# Designing a minibinder against a DNA ligase D-like phosphoesterase

The target is a DNA ligase D-like 3'-phosphoesterase domain-containing protein.

Target sequence: MSLDEYQRLRDFTKSPEPKGSTKKSAGSIFVVHEHHATHLHYDLRLEMGGVLRSWAVPKEPPEKEGVKRLAIQTEDHPLEYADFEGTIPEGMYGAGAVRIWDKGEFSLEEEKEDRLLFLLKGRKLIGRYALIKTKFKGKDSWLLFKRKP

Starting minibinder sequence: QNPPGEFDYEFIDRIFGLAPEVARLKAEGNFDEARKVEDRIRQLAKDHPDEDMRTFALFLLSLYQ

Structure prediction before any mutation:
Amino acid sequence: MSLDEYQRLRDFTKSPEPKGSTKKSAGSIFVVHEHHATHLHYDLRLEMGGVLRSWAVPKEPPEKEGVKRLAIQTEDHPLEYADFEGTIPEGMYGAGAVRIWDKGEFSLEEEKEDRLLFLLKGRKLIGRYALIKTKFKGKDSWLLFKRKP
Amino acid sequence: QNPPGEFDYEFIDRIFGLAPEVARLKAEGNFDEARKVEDRIRQLAKDHPDEDMRTFALFLLSLYQ
Repeated sequence: MSLDEYQRLRDFTKSPEPKGSTKKSAGSIFVVHEHHATHLHYDLRLEMGGVLRSWAVPKEPPEKEGVKRLAIQTEDHPLEYADFEGTIPEGMYGAGAVRIWDKGEFSLEEEKEDRLLFLLKGRKLIGRYALIKTKFKGKDSWLLFKRKP
Repeated sequence: QNPPGEFDYEFIDRIFGLAPEVARLKAEGNFDEARKVEDRIRQLAKDHPDEDMRTFALFLLSLYQ
């Protein structure tokens, strides 16, 4: 896991986003950013291995069982991004307003190359969740849903 | 045929086959061809009866524009 792609895509002389560095962390957090870009979407970020592993979700992540979302894995983000809110300037990668939609504790239950099972303790997202890689042509695509307890 | 209340998997796979081509064509300097692919995706979305599928197509396109 590295921040190379995150830093490569950005111009920190113009963007308010943190440049960041890989950091040791004492806990595990998640954040969901509401991103008012060209197309409104939600970014689910999970603290793993000193970075925020990240997925773009086209609609609100599911608060209830029986709702499934396609999610596109994106570049890892620095831990400092968990508290980021602001406007990324027009013309830049990911331009638009970024707000925290949900935030809380994350606990990993299972990690495989094609599957993550985890627990979320947020204000909106509470309970057991899954991210499962799809078989679609896009190898960065995953299925996000709330599991039964 | 897709089961009721589930994803249209053929449509999704089709969009995944098209959207990354936009970025690739732009990187090669083929801006006219990239625009044709963007318009194709927009038309496929417009023609799809399911709002969730339309939302997905436009969302995925936006990630590669």

All structures and binding changes described here are computational predictions, not experimental observations.

## Round 1: E33G

We begin with E33G, which removes the side chain of Glu33, a residue in the binder's helix 2 with no stable target contact. The model's output is unaltered binding to the target.

Gly33 makes no stable contact either, so this position probably lies outside the interface. The starting design remains our baseline, the best design so far, on which each new mutation is made and judged.

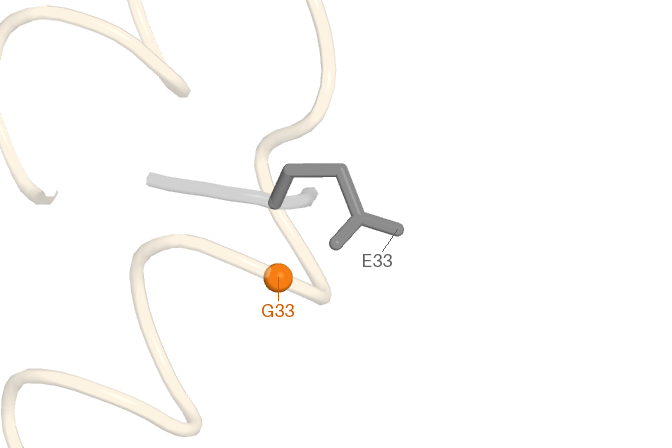
The E33G site, with no target residue near enough to draw; close-ups show the old side chain in gray, the new one in orange and target residues in blue. In every panel, a dashed line is a polar contact in that particular model; some don't hold up in repeat predictions, and the text doesn't count them.

## Round 2: L60Y

Leu60, in binder helix 3, rests against target Ile72, and L60Y replaces it with a hydroxyl-bearing ring. With this mutation, the binder is predicted to grip the target about the same.

Tyr60 also rests against Ile72, apparently doing the same job without adding anything. We keep leucine.

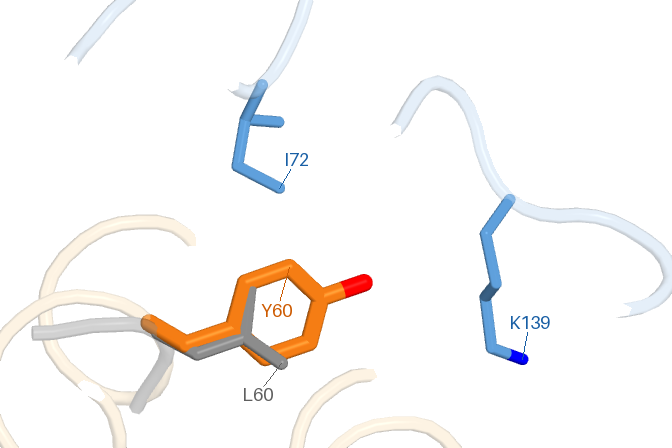
L60Y beside target Ile72 and Lys139.

## Round 3: F56R

F56R puts a long, positively charged side chain in place of binder Phe56, which lies against target Leu70 from helix 3. Here's the takeaway: predicted binding deteriorates.

The model cannot place this variant reliably, leaving no new contacts to read. Arginine may be a poor match for a hydrophobic spot in a site that already carries positive charge on target Lys59, Lys68 and Arg69. The baseline stands.

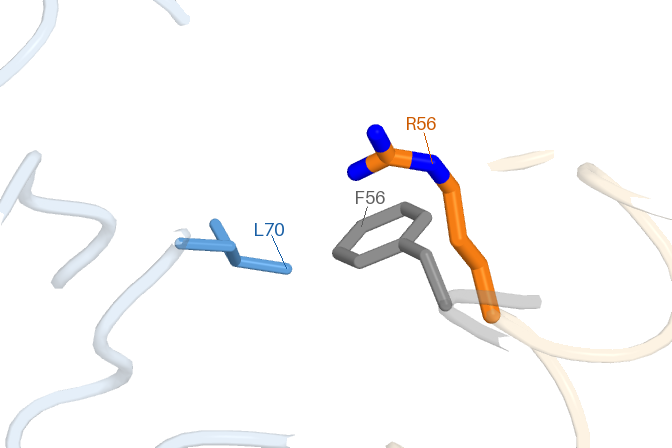
F56R with target Leu70.

## Round 4: Y9W

Tyr9, in binder helix 1, leans on target Phe136. Y9W enlarges its ring system, and the model reports impaired binding.

No dependable bound structure emerges. One possible explanation is that tryptophan is too bulky for the space beside Phe136. Tyrosine stays.

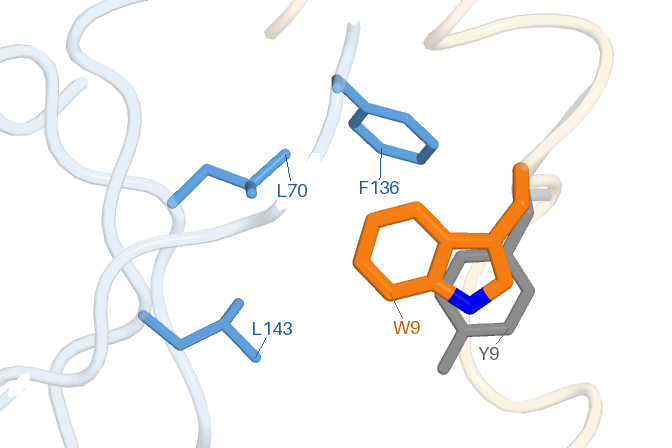
Y9W among target Leu70, Phe136 and Leu143.

## Round 5: S62A

S62A removes the hydroxyl from Ser62 in binder helix 3, which only grazes target His39. With this change, the binder is expected to grip the target better.

Ala62 settles against target Thr38, and neighboring binder Leu63 gains a contact with target Ala56. Alanine favors helices and has no hydroxyl to strip of water, so it may let this end of the helix sit more snugly. S62A enters the baseline.

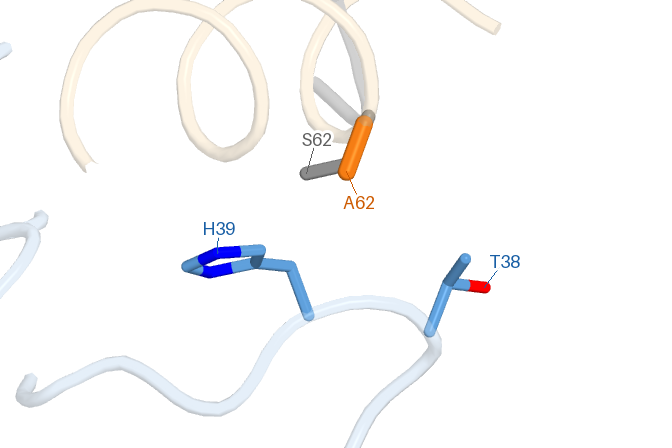
S62A next to target Thr38 and His39.

## Round 6: P20I

Pro20, in binder helix 1, has no lasting contact with the target. P20I gives it a branched hydrophobic side chain. The takeaway is that predicted binding improves.

Ile20 reaches Lys137 in a target loop. Lysine's long hydrocarbon stem can serve as a packing surface, which may explain the gain, though removing proline could also steady the helix. We carry P20I forward with S62A.

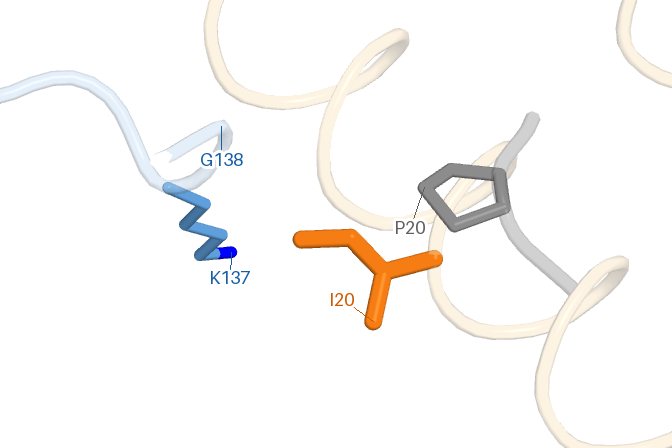
P20I with target Lys137 and Gly138.

## Round 7: Y9V

Y9V trades the ring of binder Tyr9, which touches target Phe136, for a small branched group. The model returns essentially unaltered binding.

Val9 still reaches Phe136, suggesting that this contact does not require an aromatic ring. The baseline keeps tyrosine.

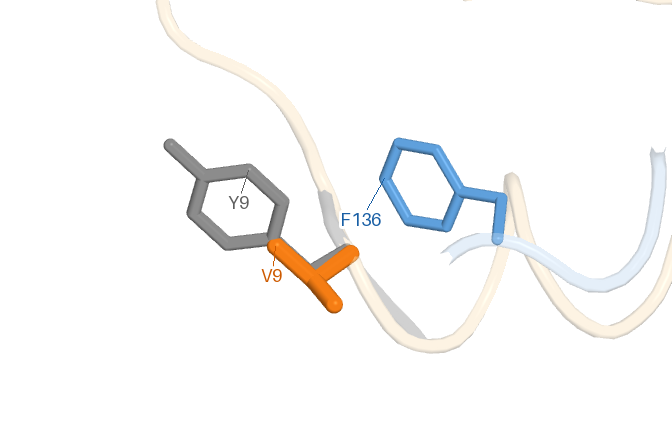
Y9V beside target Phe136.

## Round 8: I20Y

I20Y introduces a ring where binder Ile20 meets target Lys137. In the prediction, this binder grips the target about as well as the baseline.

Tyr20 lies against target Gly138 and hydrogen-bonds to the backbone of target Lys139, while binder Asp13 loses a salt bridge to Lys137. The gains and losses may simply cancel. Isoleucine stays.

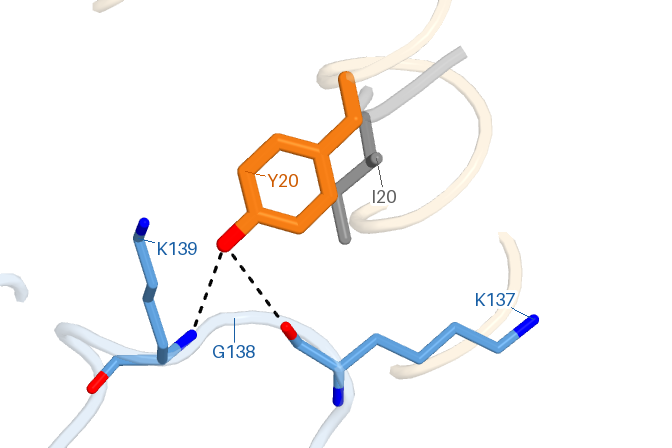
I20Y alongside target Lys137, Gly138 and Lys139.

## Round 9: L60K

L60K places a positive charge where binder Leu60 touches target Ile72. Here's the takeaway: computed binding deteriorates sharply.

Lys60 gives up Ile72 and only brushes target Asp140, and binder Asp13 loses its contact with target Phe136. The likely cost is trading hydrophobic packing for a charge that finds no firm partner. We discard the mutation.

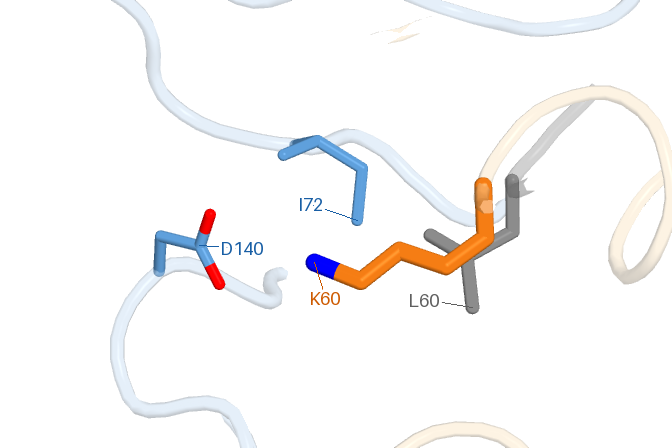
L60K with target Ile72 and Asp140.

## Round 10: A62D

Binder Ala62 sits against target Thr38, and A62D adds a carboxylate to it. The model's output is impaired binding to the target.

Yet Asp62 touches both Thr38 and target His39, and hydrogen-bonds to the histidine's backbone and side chain. The contacts alone do not explain the result. Pulling a charged group out of water may cost more than these bonds repay, which would fit alanine's advantage over serine too. We keep alanine.

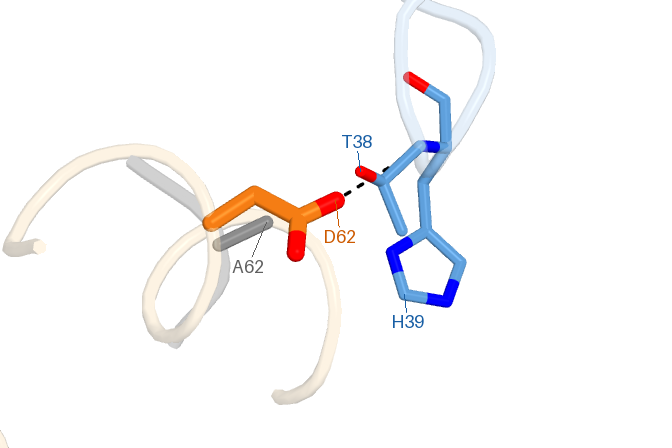
A62D beside target Thr38 and His39.

## Round 11: F56N

F56N replaces binder Phe56, whose ring contacts target Leu70, with a small neutral amide. With this mutation, the binder is predicted to grip the target far better.

Asn56 still touches Leu70, and packing shifts elsewhere. Binder Phe7 gains target Phe136, binder Tyr9 gains target Leu143, and binder Phe16 gains Leu70. Meanwhile, binder Phe7 and Ile12 leave Leu70, and binder Asp13 loses a packing contact with target Lys137.

A shorter residue at 56 plausibly gives helix 1 and the preceding loop room to seat better, something the long arginine of round 3 would not offer. F56N joins S62A and P20I in the baseline.

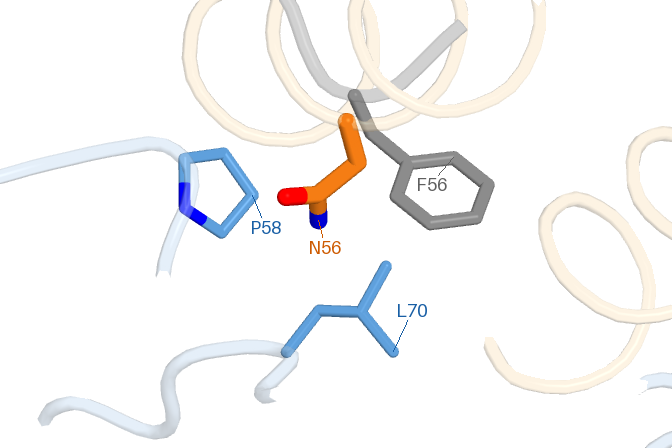
F56N with target Pro58 and Leu70.

## Round 12: F59K

From helix 3, binder Phe59 covers target His41, Ala56 and Pro58. F59K exchanges its ring for a flexible, charged chain. The takeaway: predicted binding deteriorates greatly.

The model finds no trustworthy bound arrangement, so the new contacts are unknown. The ring probably anchors the helix on a largely nonpolar patch that lysine cannot cover. Phenylalanine stays.

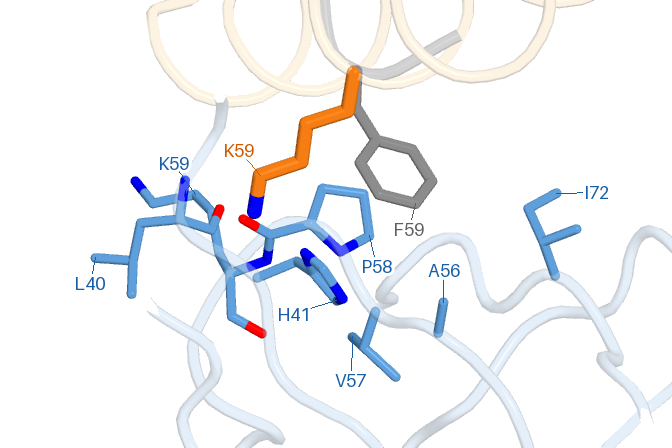
F59K laid onto the earlier design's pose, with target residues including His41, Ala56, Pro58 and Ile72.

## Round 13: L58A

L58A shortens Leu58 in binder helix 3, which only skims target His39. According to the model, binding is unaltered.

Ala58 makes similarly faint contact, so the larger side chain seems to contribute little to the interface. The baseline is unchanged.

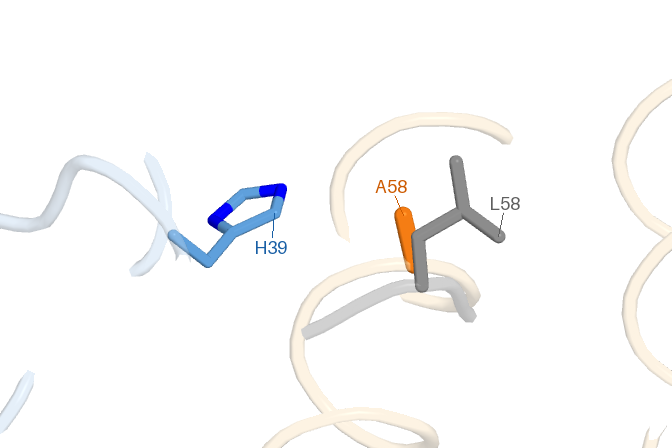
L58A near target His39.

## Round 14: Y9F

Binder Tyr9 now hydrogen-bonds to target Lys68 and lies against target Phe136 and Leu143. Y9F removes just its hydroxyl. The resulting binder is expected to grip the target about the same.

Phe9 keeps both hydrophobic contacts and loses the hydrogen bond. That bond appears to be worth little, perhaps because water can satisfy the lysine equally well. We retain tyrosine.

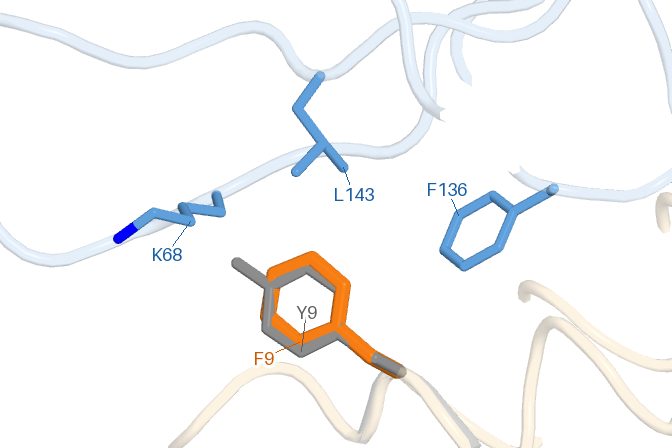
Y9F among target Lys68, Phe136 and Leu143.

## Round 15: Y9D

Y9D puts a short acid in place of binder Tyr9, with its contacts to target Lys68, Phe136 and Leu143. Here's the takeaway: predicted binding holds steady.

Asp9 keeps only Phe136, while binder Phe7 regains target Leu70, possibly compensating. Position 9 thus looks tolerant of both charge and reduced size, and only the larger tryptophan fares worse. Tyrosine stays.

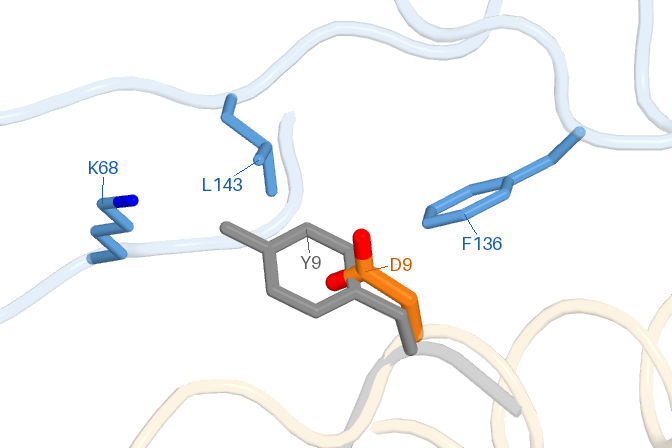
Y9D with target Lys68, Phe136 and Leu143.

## Round 16: T55S

Thr55, in binder helix 3, touches target Pro58 and Lys59. T55S removes its methyl group, and the model reports unaltered binding.

Ser55 holds on to Lys59 but loses Pro58, which suggests that the proline contact is a minor one for this position. We keep threonine.

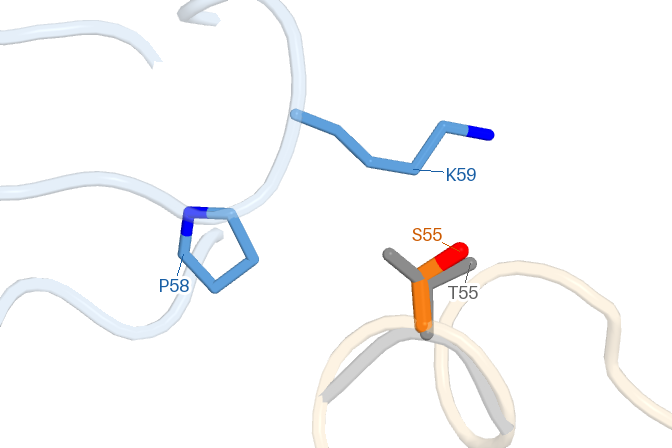
T55S beside target Pro58 and Lys59.

## Round 17: I20V

I20V trims one carbon from binder Ile20, which rests on target Lys137. This binder is modelled as gripping the target about the same.

Val20 only grazes target Lys137 and Gly138. Binder Asp13 loses its salt bridge and backbone hydrogen bond to Lys137, and binder Phe16 leaves Gly138. However, binder Tyr64 now touches target Lys139 and hydrogen-bonds to its backbone, perhaps offsetting these losses.

Since valine, tyrosine and isoleucine perform alike, the gain in round 6 may owe much to removing proline. Isoleucine remains.

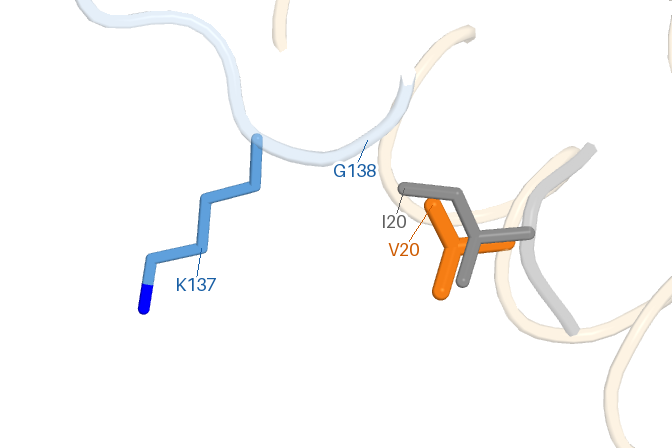
I20V next to target Lys137 and Gly138.

## Round 18: L60F

In the current baseline, binder Leu60 contacts target Leu70. L60F swaps it for a rigid ring. The takeaway is that predicted binding deteriorates severely.

Phe60 touches both Leu70 and target Ile72, but binder Phe16 loses Leu70, and binder Asp13 loses its hydrogen bond and salt bridge to target Lys137. The ring may crowd helix 1 out of the seating it adopts with F56N. The similarly sized tyrosine is tolerated in round 2, before that rearrangement, so the room available here may depend on the surrounding residues. We keep leucine.

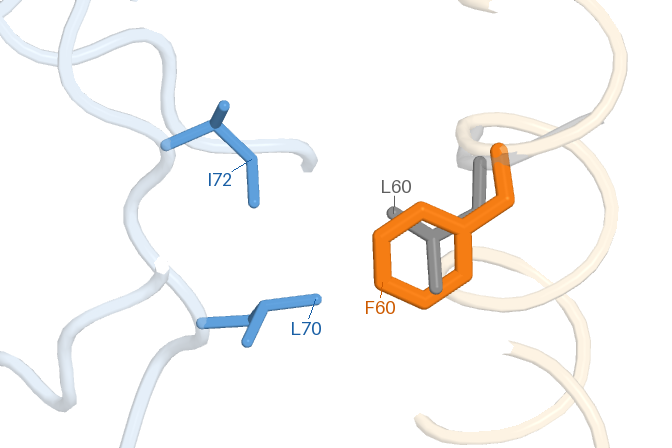
L60F with target Leu70 and Ile72.

## Round 19: Y64Q

Tyr64, at the end of binder helix 3, makes only glancing contact with target Gly138. Y64Q replaces its ring with an amide. The model's output is unaltered binding.

Gln64 has no persistent target contact, so this position is probably peripheral. The baseline stands.

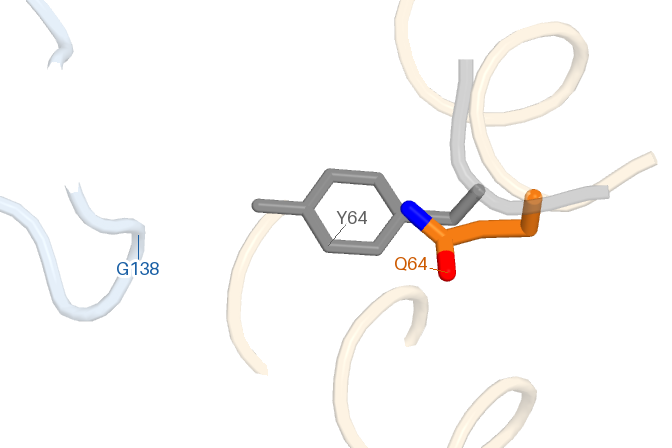
Y64Q near target Gly138.

## What this target wants from a binder

The best design carries P20I, F56N and S62A. It is predicted to bind far better than the starting design, and its interface is modelled with confidence.

Final sequence: QNPPGEFDYEFIDRIFGLAIEVARLKAEGNFDEARKVEDRIRQLAKDHPDEDMRTNALFLLALYQ

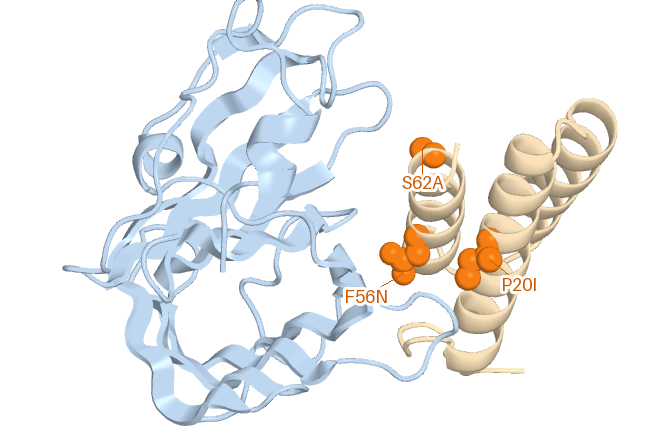
The whole final complex, with the target in pale blue, the binder in pale orange and side chains that differ from the start as orange spheres.

The predictions favor hydrophobic coverage of target Leu70, Ile72, Phe136 and Leu143. Binder Phe7, Tyr9, Ile12 and Phe16 gather around Phe136, with Phe16 also spanning Leu70 and Ile72, and binder Leu63 meets Ile72. Binder acids complement the target's positive charges: Asp13 pairs with target Lys137, Glu51 with target Lys59, and Asp52 with target Lys59 and Arg69. Of these binder residues only Tyr9 is mutated here, so the others' importance is inferred from their contacts.

The clearest predicted preferences lie in binder helix 3. They are a phenylalanine ring at 59 over target His41, Ala56 and Pro58, a moderately sized hydrophobic leucine at 60, a compact neutral asparagine at 56, and a small nonpolar alanine at 62, which ends up against target His39. In helix 1, isoleucine is favored over proline at 20, with valine and tyrosine doing about as well. Binder positions 33, 55, 58 and 64 tolerate the substitutions tried, and position 9 accepts several kinds of side chain.

The predictions argue against the charges tried on the contact face of helix 3 (arginine at 56, lysine at 59 or 60, and aspartate at 62), even where they add hydrogen bonds. They also disfavor excess bulk, namely tryptophan at 9 and, with Asn56 in place, phenylalanine at 60.